# Mutations in a minibinder modelled against a phage tail tube protein

Target, a phage tail tube protein from Ornithinimicrobium (possibly a single domain): MSITATEAVFNSSYRLDVSDDDGTTWTPIAGLNSFSPTTATTTADNSDFNSGQYGSDVPTQKKVAVTATVIRRHDGTAYDAGQELVRVSAEDGSLLRYRWYDSGFVGGESKEADAYAQWAPQGGNQTTLQNINITLNVQGKPESVAHPDAP

Starting binder, 92 residues: SLKEIELEKLYKELEKLVEKKRKKDKIMDDISKRIDYYDDLQDLVEEDSEEYKRYDKEVDRLIDEHEKTHQIANKILNKMLDVVEKIEKVEQ

Modelled complex:
């Protein structure tokens, strides 16, 4: 057995990082099992004077949020710093900046966006391995950025 | 040894669950691409058109299918985590 059973459940090629200083410092979110970067425009966005009728924009609420499934990670003394930033921001409703990129393909997708997060444990198990759904309600249009691993 | 036999059984079970999870993840990925397709079509038509309304309904349907598939994938992942926990107990 050349790999641990825990390693066998990590199979996403995407990386997801979070920043609480507007993209100056990036903290990786460990334990990523799956990642879906798709967002769709809501009907409310198309009706609420992003086309101009009332003059001020309602915050964007996408029909499909960027989603991630993570396995709760810790080092024996502290939970993963990236996961903790997301969990705390979900609790207090703060806006953080996220980036996601395909770590196996430097020519692939690489995006940045501000988002409000939701943190949703998916089981009642009291063990150290917990399935967590992270939902990122992206604000505005994700920005294409240079891949972090590009030369 | 009995430990090696038990681990072999557990790793085979984990492998089956990983494959089931991968298949559900593939379905979700395909649904996401279809959502992107209809979302792009919505950009090409007037918001009050019949075409826009039709595409919007399809996006809503695909979102529902994505969520249903996601819940199944979550159950598979929880089973995978149960198997991982058993493996760790045997290895220790």

The binder's two helices lie across target strands that include Asn33, Ile71, Leu129 and Asn131. On one side is a short target helix carrying Ala5 and Val9; on the other are target Thr38, Lys63 and Val64. All structures and binding outcomes here are predictions, with no experimental measurement behind them.

Mutations are always in the binder. Each design is built on and compared with the reference, the best sequence so far, which changes only where stated.

## Design 1: p.Leu7Val, p.Tyr52Lys, p.Leu77Lys

Leu7 and Tyr52 have no lasting target contacts, while Leu77 in helix 2 rests on target Asn33, Ile71 and Asn131. The combination gives a large predicted loss, and no reliable complex emerges. Burying a charge at position 77 is a plausible cause, although that mutation is not tested alone.

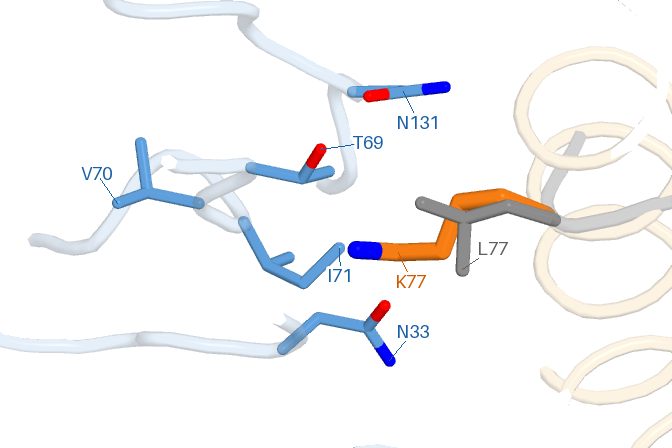
p.Leu77Lys overlaid on the reference pose near target Asn33, Ile71 and Asn131, with the old side chain gray, the new one orange and target residues blue. In every panel, a dashed line is a polar contact in that particular model; the text goes by what most predictions agree on, which may be fewer bonds.

## Design 2: p.Leu14Thr, p.Ser32Lys, p.Asp56Tyr

In helix 1, Leu14 contacts target Ala5 and Ser32 contacts target Thr38; in helix 2, Asp56 forms a salt bridge with target Lys63. The set is computed to be strongly unfavorable, leaving the binder's placement uncertain. Reduced nonpolar contact, crowding at position 32 and the missing acid could each contribute.

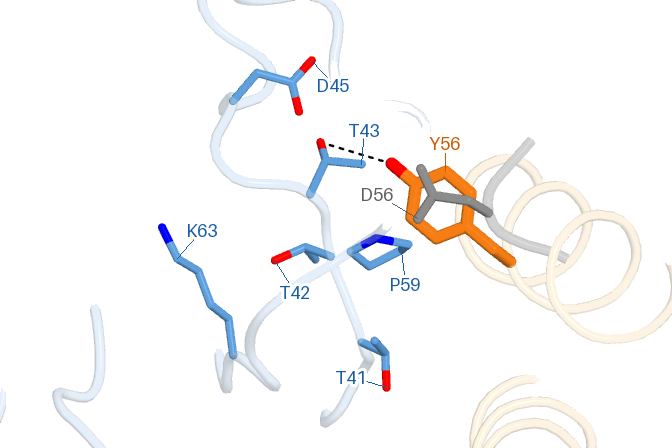
p.Asp56Tyr with target Thr41, Asp45, Pro59 and Lys63.

## Design 3: p.Asp56Asn, p.Leu77Lys, p.Glu88Pro

Asp56 pairs with target Lys63, Leu77 covers target Ile71 and its neighbors, and Glu88 hydrogen-bonds to target Thr6. These mutations are expected to reduce affinity sharply, and no dependable binding mode is found. The recurrence of Lys77 adds to suspicion of it, but proline may also distort the end of helix 2.

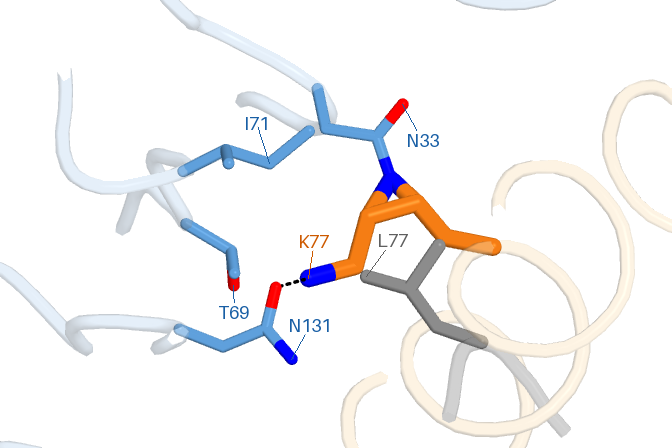
p.Leu77Lys with target Asn33, Thr69, Ile71 and Asn131.

## Design 4: p.Tyr52Phe

Tyr52 in helix 2 makes no persistent contact with the target. Removing its hydroxyl is predicted to be harmless, with no clear benefit. Phe52 also stays off the target, which probably explains the tolerance. New salt bridges from binder Asp39 and Asp43 to target Lys141 bring no evident advantage.

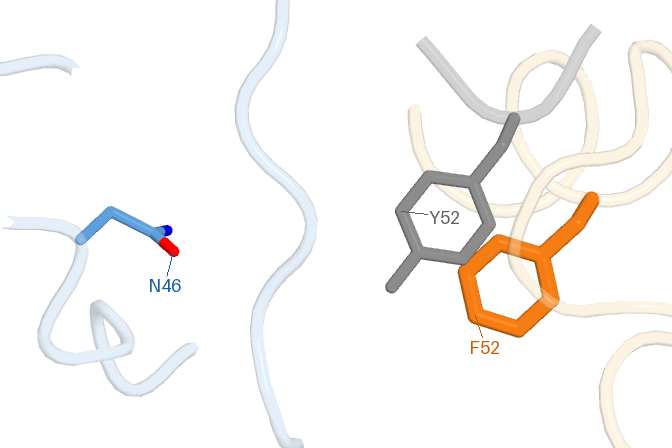
p.Tyr52Phe with target Asn46.

## Design 5: p.Leu81Gly

Leu81 in helix 2 sits against target Ile71, Leu129 and Asn131. Replacing it with glycine is computed to be unfavorable. Gly81 only grazes target Gln126 and Leu129. This single mutation suggests that the hydrophobic patch needs a side chain to cover it, though glycine may also weaken the helix.

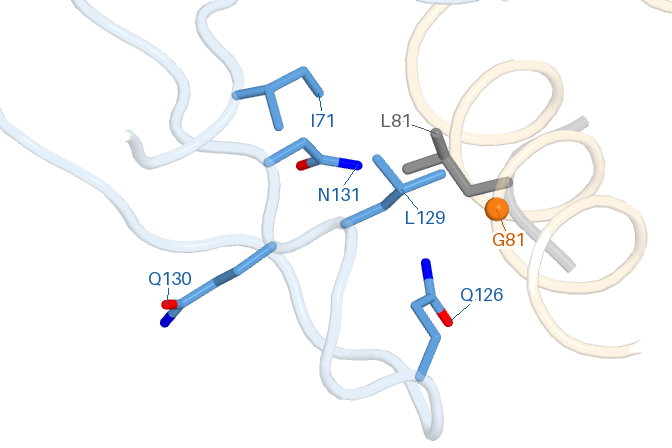
p.Leu81Gly with target Ile71, Gln126, Leu129 and Asn131.

## Design 6: p.Tyr11Glu, p.Glu47Lys, p.Asn74Ser

Tyr11 in helix 1 lies on target Met1 and Ala5, Glu47 in the connecting loop has no stable partner, and Asn74 in helix 2 hydrogen-bonds to target Gln122 and Asn131. The predicted outcome is essentially unchanged. Neither Glu11 nor Lys47 engages the target, but Ser74 preserves the hydrogen bonds, so a small polar residue seems sufficient there.

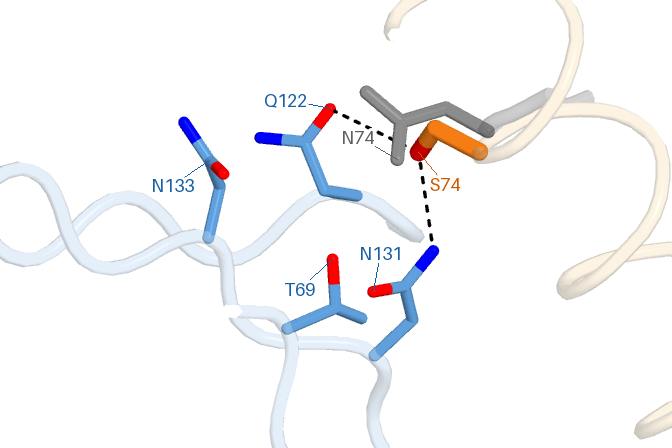
p.Asn74Ser with target Gln122, Asn131 and Asn133.

## Design 7: p.Ile35Pro, p.Leu81Glu, p.Glu85Arg

Ile35 contacts target Val64, Leu81 covers the target's Ile71 and Leu129 patch, and Glu85 brushes target Thr127 and Leu129. Together the mutations are predicted to be very harmful, and the binder cannot be placed with confidence. Proline within helix 1 and a carboxylate on the hydrophobic patch are both likely liabilities.

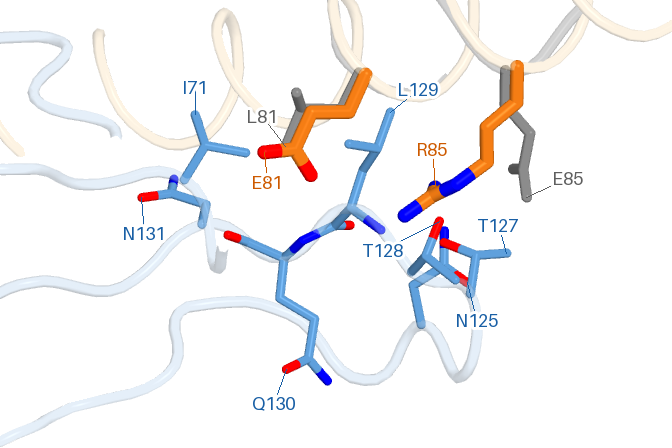
p.Leu81Glu and p.Glu85Arg overlaid on the reference pose near target Ile71, Thr127, Leu129 and Asn131.

## Design 8: p.Tyr11Leu, p.Tyr52Lys, p.Leu81Tyr

Tyr11 touches target Met1 and Ala5, Tyr52 has no steady partner, and Leu81 meets target Ile71, Leu129 and Asn131. This design is far inferior by the score and yields no trustworthy complex. Tyrosine may be too bulky at position 81. However, Lys52 also appears in design 1 and could disturb the binder's own fold.

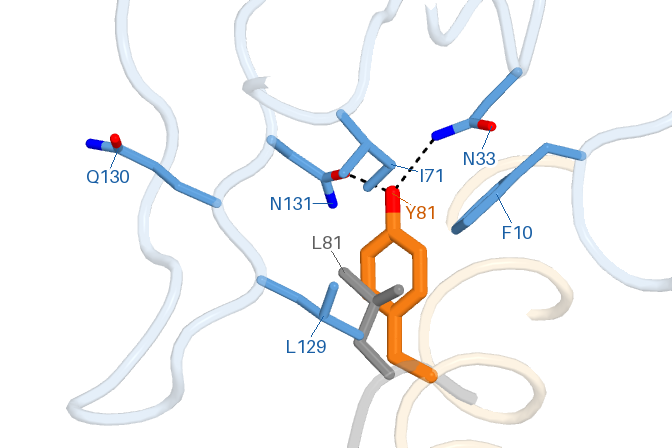
p.Leu81Tyr with target Phe10, Ile71, Leu129 and Asn131.

## Design 9: p.Asp25Ser, p.Asp60Ser, p.Gln71Arg

Asp60 in helix 2 forms a salt bridge with target Lys63, while Asp25 and Gln71 lightly touch target Ser34 and Gln122, respectively. The result is a predicted loss. None of the new residues holds a contact, and binder Asn74 loses its hydrogen bond to target Gln122. Removing an acid beside a target lysine may contribute, even though binder Asp39 gains a salt bridge to target Lys62.

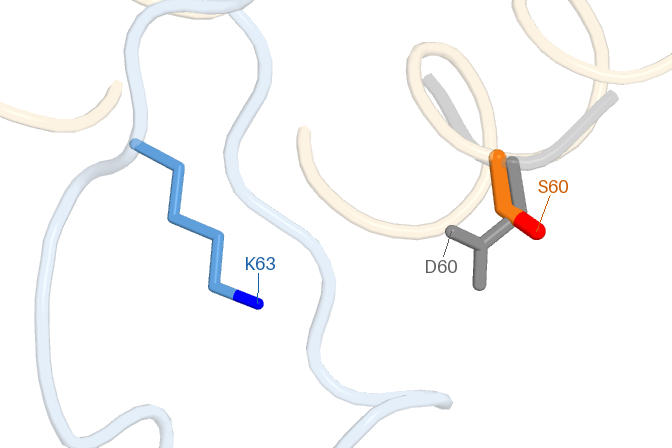
p.Asp60Ser with target Lys63.

## Design 10: p.Tyr11Trp, p.Asp36Glu, p.Val59Met

Tyr11 rests on target Met1 and Ala5, Asp36 meets target Thr38, and Val59 skims target Ala40 and Lys63. The set is expected to enhance affinity and becomes the reference.

Trp11 spreads over target Thr4, Ala5 and Ala8, Glu36 stays on target Thr38, and Met59 remains marginal. Binder Asn78 and Glu85 gain hydrogen bonds to the backbone of target Gly123 and Leu129, respectively. The broad indole may suit the small residues of the target helix, but its share is unresolved, and design 6 tolerates losing the ring here.

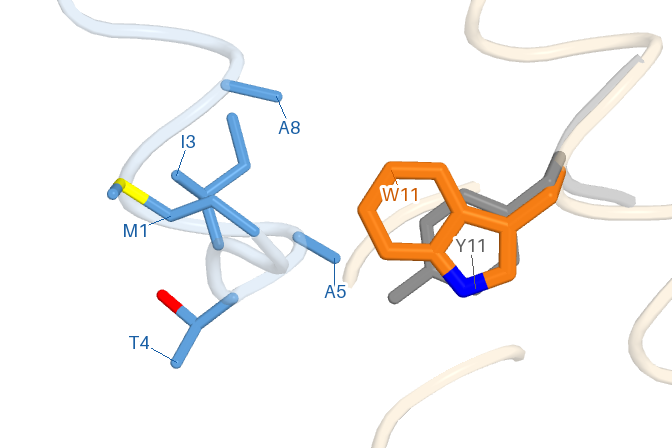
p.Tyr11Trp with target Met1, Thr4, Ala5 and Ala8.

## Design 11: p.Lys21Asn, p.Glu36Ser, p.Asn74Leu

Lys21 in helix 1 hydrogen-bonds to target Asn33, Glu36 contacts target Thr38, and Asn74 bonds to target Gln122 and Asn131. The combination is predicted to be harmful. Asn21 keeps its bond, but Ser36 and Leu74 make only glancing contacts, and binder Asn78 loses bonds to target Gly123 and Gln126. Unlike serine, leucine cannot hydrogen-bond through its side chain, a likely disadvantage at position 74.

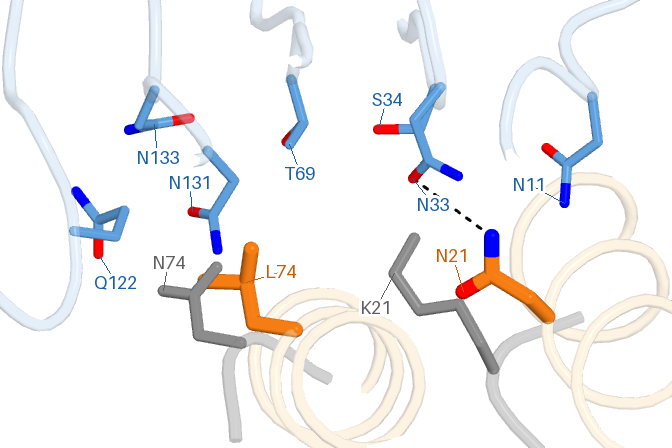
p.Asn74Leu and p.Lys21Asn with target Asn33, Gln122 and Asn131.

## Design 12: p.Asp29Met

Asp29 in helix 1 has no consistent target contact. Its replacement gives a large predicted gain, and this design becomes the reference.

Met29 settles against target Tyr14, Phe35 and Pro37. Nearby, binder Ser32 gains a hydrogen bond to the backbone of target Thr38, and binder Lys33 pairs with target Glu109, although binder Glu36 also approaches that acid. The benefit belongs to this mutation alone, probably because a flexible nonpolar side chain covers a hydrophobic surface that aspartate leaves unused.

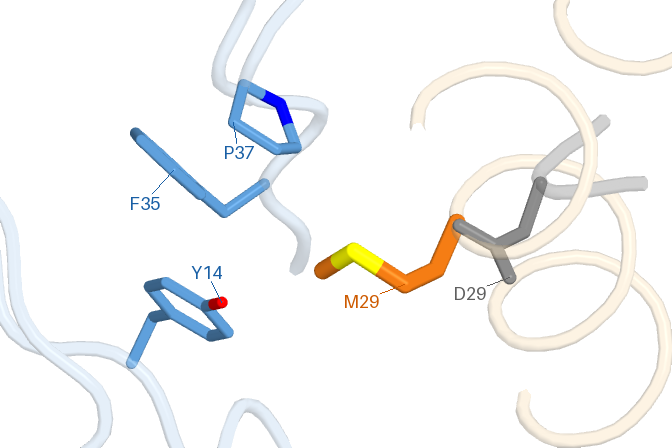
p.Asp29Met with target Tyr14, Phe35 and Pro37.

## Design 13: p.Asp56Gly, p.Leu81Val, p.Val84Ala

In this reference Asp56 has no steady partner, Leu81 contacts target Ile71, Gln126, Leu129 and Asn131, and Val84 contacts target Ala5, Thr6 and Leu129. The mutations are computed to be highly unfavorable. Gly56 remains unengaged, Val81 retains only target Leu129, and Ala84 only target Ala5. Shortening adjacent side chains probably leaves the patch underfilled, and glycine may loosen helix 2.

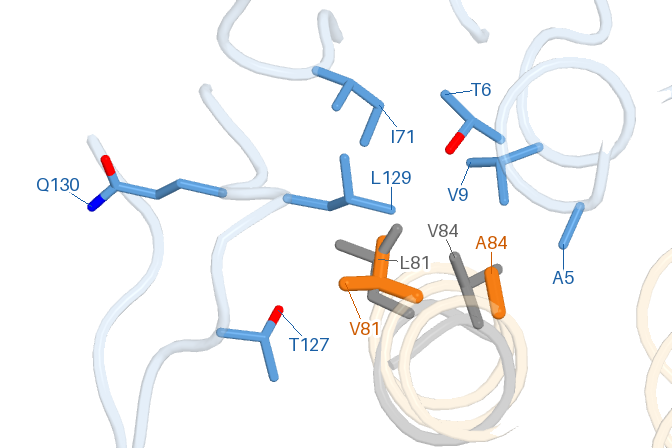
p.Leu81Val and p.Val84Ala with target Ala5, Thr6, Ile71 and Leu129.

## Design 14: p.Met28Asp, p.Ser32Val, p.Val84Leu

Met28 grazes target Ser36, Ser32 fits against target Ser36 and Pro37 while bonding to the Thr38 backbone, and Val84 meets target Ala5, Thr6 and Leu129. Affinity is expected to fall substantially. Asp28 stays marginal, Val32 touches target Thr38 without the hydrogen bond, and Leu84 loses target Thr6. Bonds from binder His66 to target Ser36 and binder Glu88 to target Thr6 also disappear, suggesting that added bulk upsets a close fit.

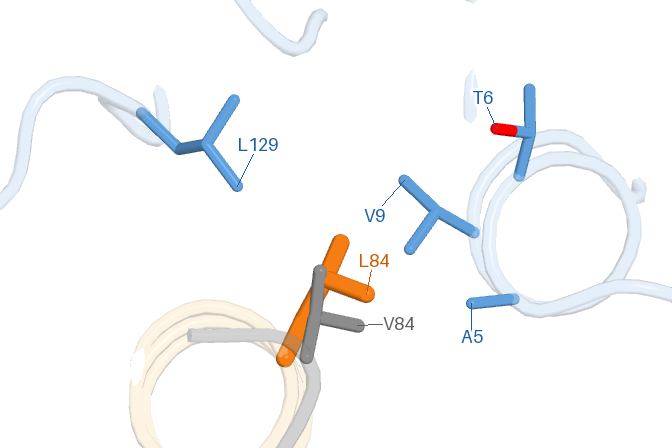
p.Val84Leu with target Ala5, Thr6, Val9 and Leu129.

## Design 15: p.His70Leu

His70 in helix 2 now makes only faint contact with target Thr69 and Asn133. The mutation is computed to be neutral. Leu70 leans on target Asn133, and covering this polar residue apparently offers little.

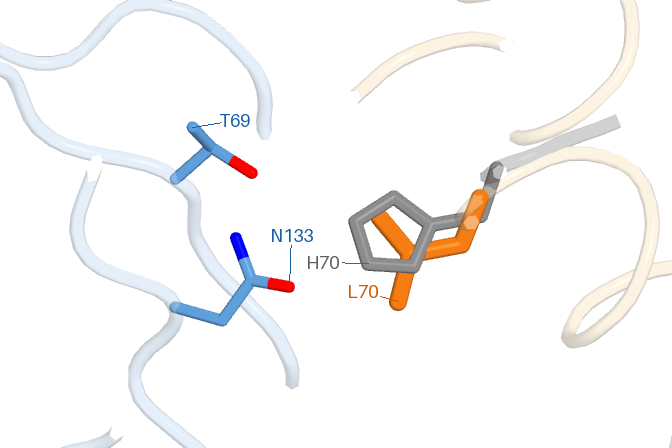
p.His70Leu with target Thr69 and Asn133.

## Design 16: p.Val18Ala, p.Asp25Arg, p.His66Leu

Val18 brushes target Ala8, and Asp25 brushes target Asn11, Asn33 and Ser34. His66 in helix 2 hydrogen-bonds to target Ser36 and contacts target Thr39. A large predicted loss follows. Arg25 bonds to the backbone of target Phe35, but Ala18 and Leu66 hold no contacts. Binder Met29 loses target Tyr14, and binder Ser32 loses its backbone bond. Either removing histidine or inserting the long arginine could unsettle this region.

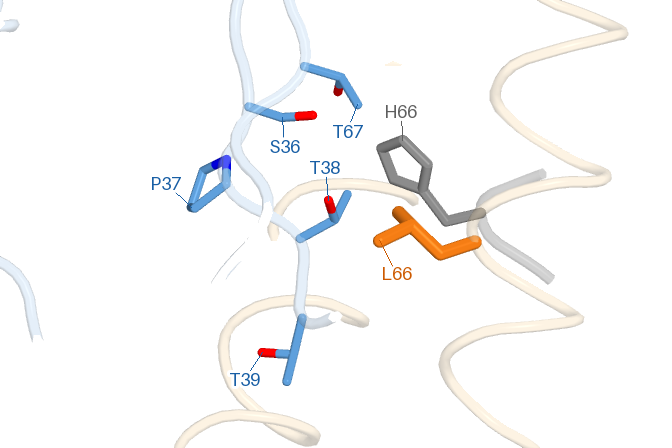
p.His66Leu with target Ser36, Pro37, Thr39 and Thr67.

## Design 17: p.Lys21Leu, p.Asp39Leu, p.Glu47Lys

Lys21 hydrogen-bonds to target Asn33, Asp39 in helix 1 forms a salt bridge with target Lys62, and Glu47 skims target Pro59 and Thr60. The set is predicted to be helpful and becomes the reference.

All the new contacts are light: Leu21 with target Asn33, Leu39 with target Thr38, Lys62 and Val64, and Lys47 with target Pro59 and Gln61. Binder Asp60 now pairs with target Lys62, and binder Ile63 rests against that lysine. This may offset the lost salt bridge, but the contacts do not clearly explain the gain.

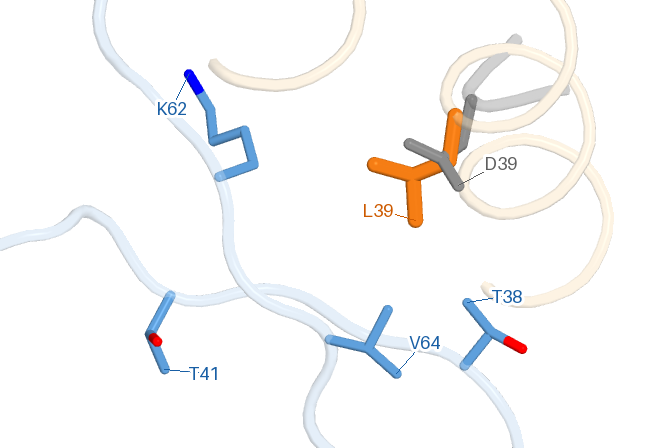
p.Asp39Leu with target Thr38, Lys62 and Val64.

## Final design

Design 17 is the best overall, far superior to the start by the score, with a confidently predicted interface. It carries p.Tyr11Trp, p.Lys21Leu, p.Asp29Met, p.Asp36Glu, p.Asp39Leu, p.Glu47Lys and p.Val59Met.

Final binder: SLKEIELEKLWKELEKLVEKLRKKDKIMMDISKRIEYYLDLQDLVEKDSEEYKRYDKEMDRLIDEHEKTHQIANKILNKMLDVVEKIEKVEQ

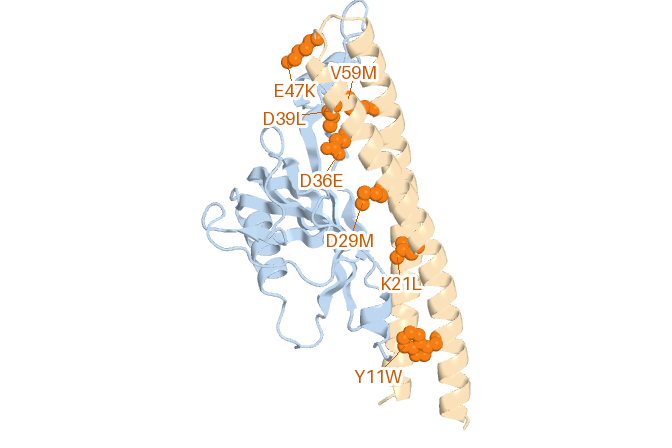
The final complex, with the target pale blue, the binder pale orange and side chains that differ from the start as orange spheres.

## What the target favors

The predictions favor well-fitted nonpolar side chains on two target patches. Binder Met29, the clearest single improvement, covers target Tyr14 and Pro37. Binder Leu81 covers target Ile71 and Leu129, flanked by binder Leu77 and Val84. Binder Trp11 and Leu14 extend this surface onto target Ala5, though tryptophan's benefit is seen only in combination.

Polar target surfaces appear to favor hydrogen bonding: binder Ser32 to the target Thr38 backbone, binder His66 to target Ser36, and binder Asn74 or Ser74 to target Gln122. In the final model, binder Asn78 and Glu85 grip the target's Gly123 to Leu129 segment, and binder Asp56 and Asp60 pair with target Lys62. Binder positions 52 and 70 tolerate phenylalanine and leucine, respectively.

The predictions argue against removing the side chain at binder position 81. With less certainty, since these changes come in combinations, they also disfavor charges at 77 or 81, resizing 81 or 84, bulk at 32, leucine at 66 or 74, and proline in either helix.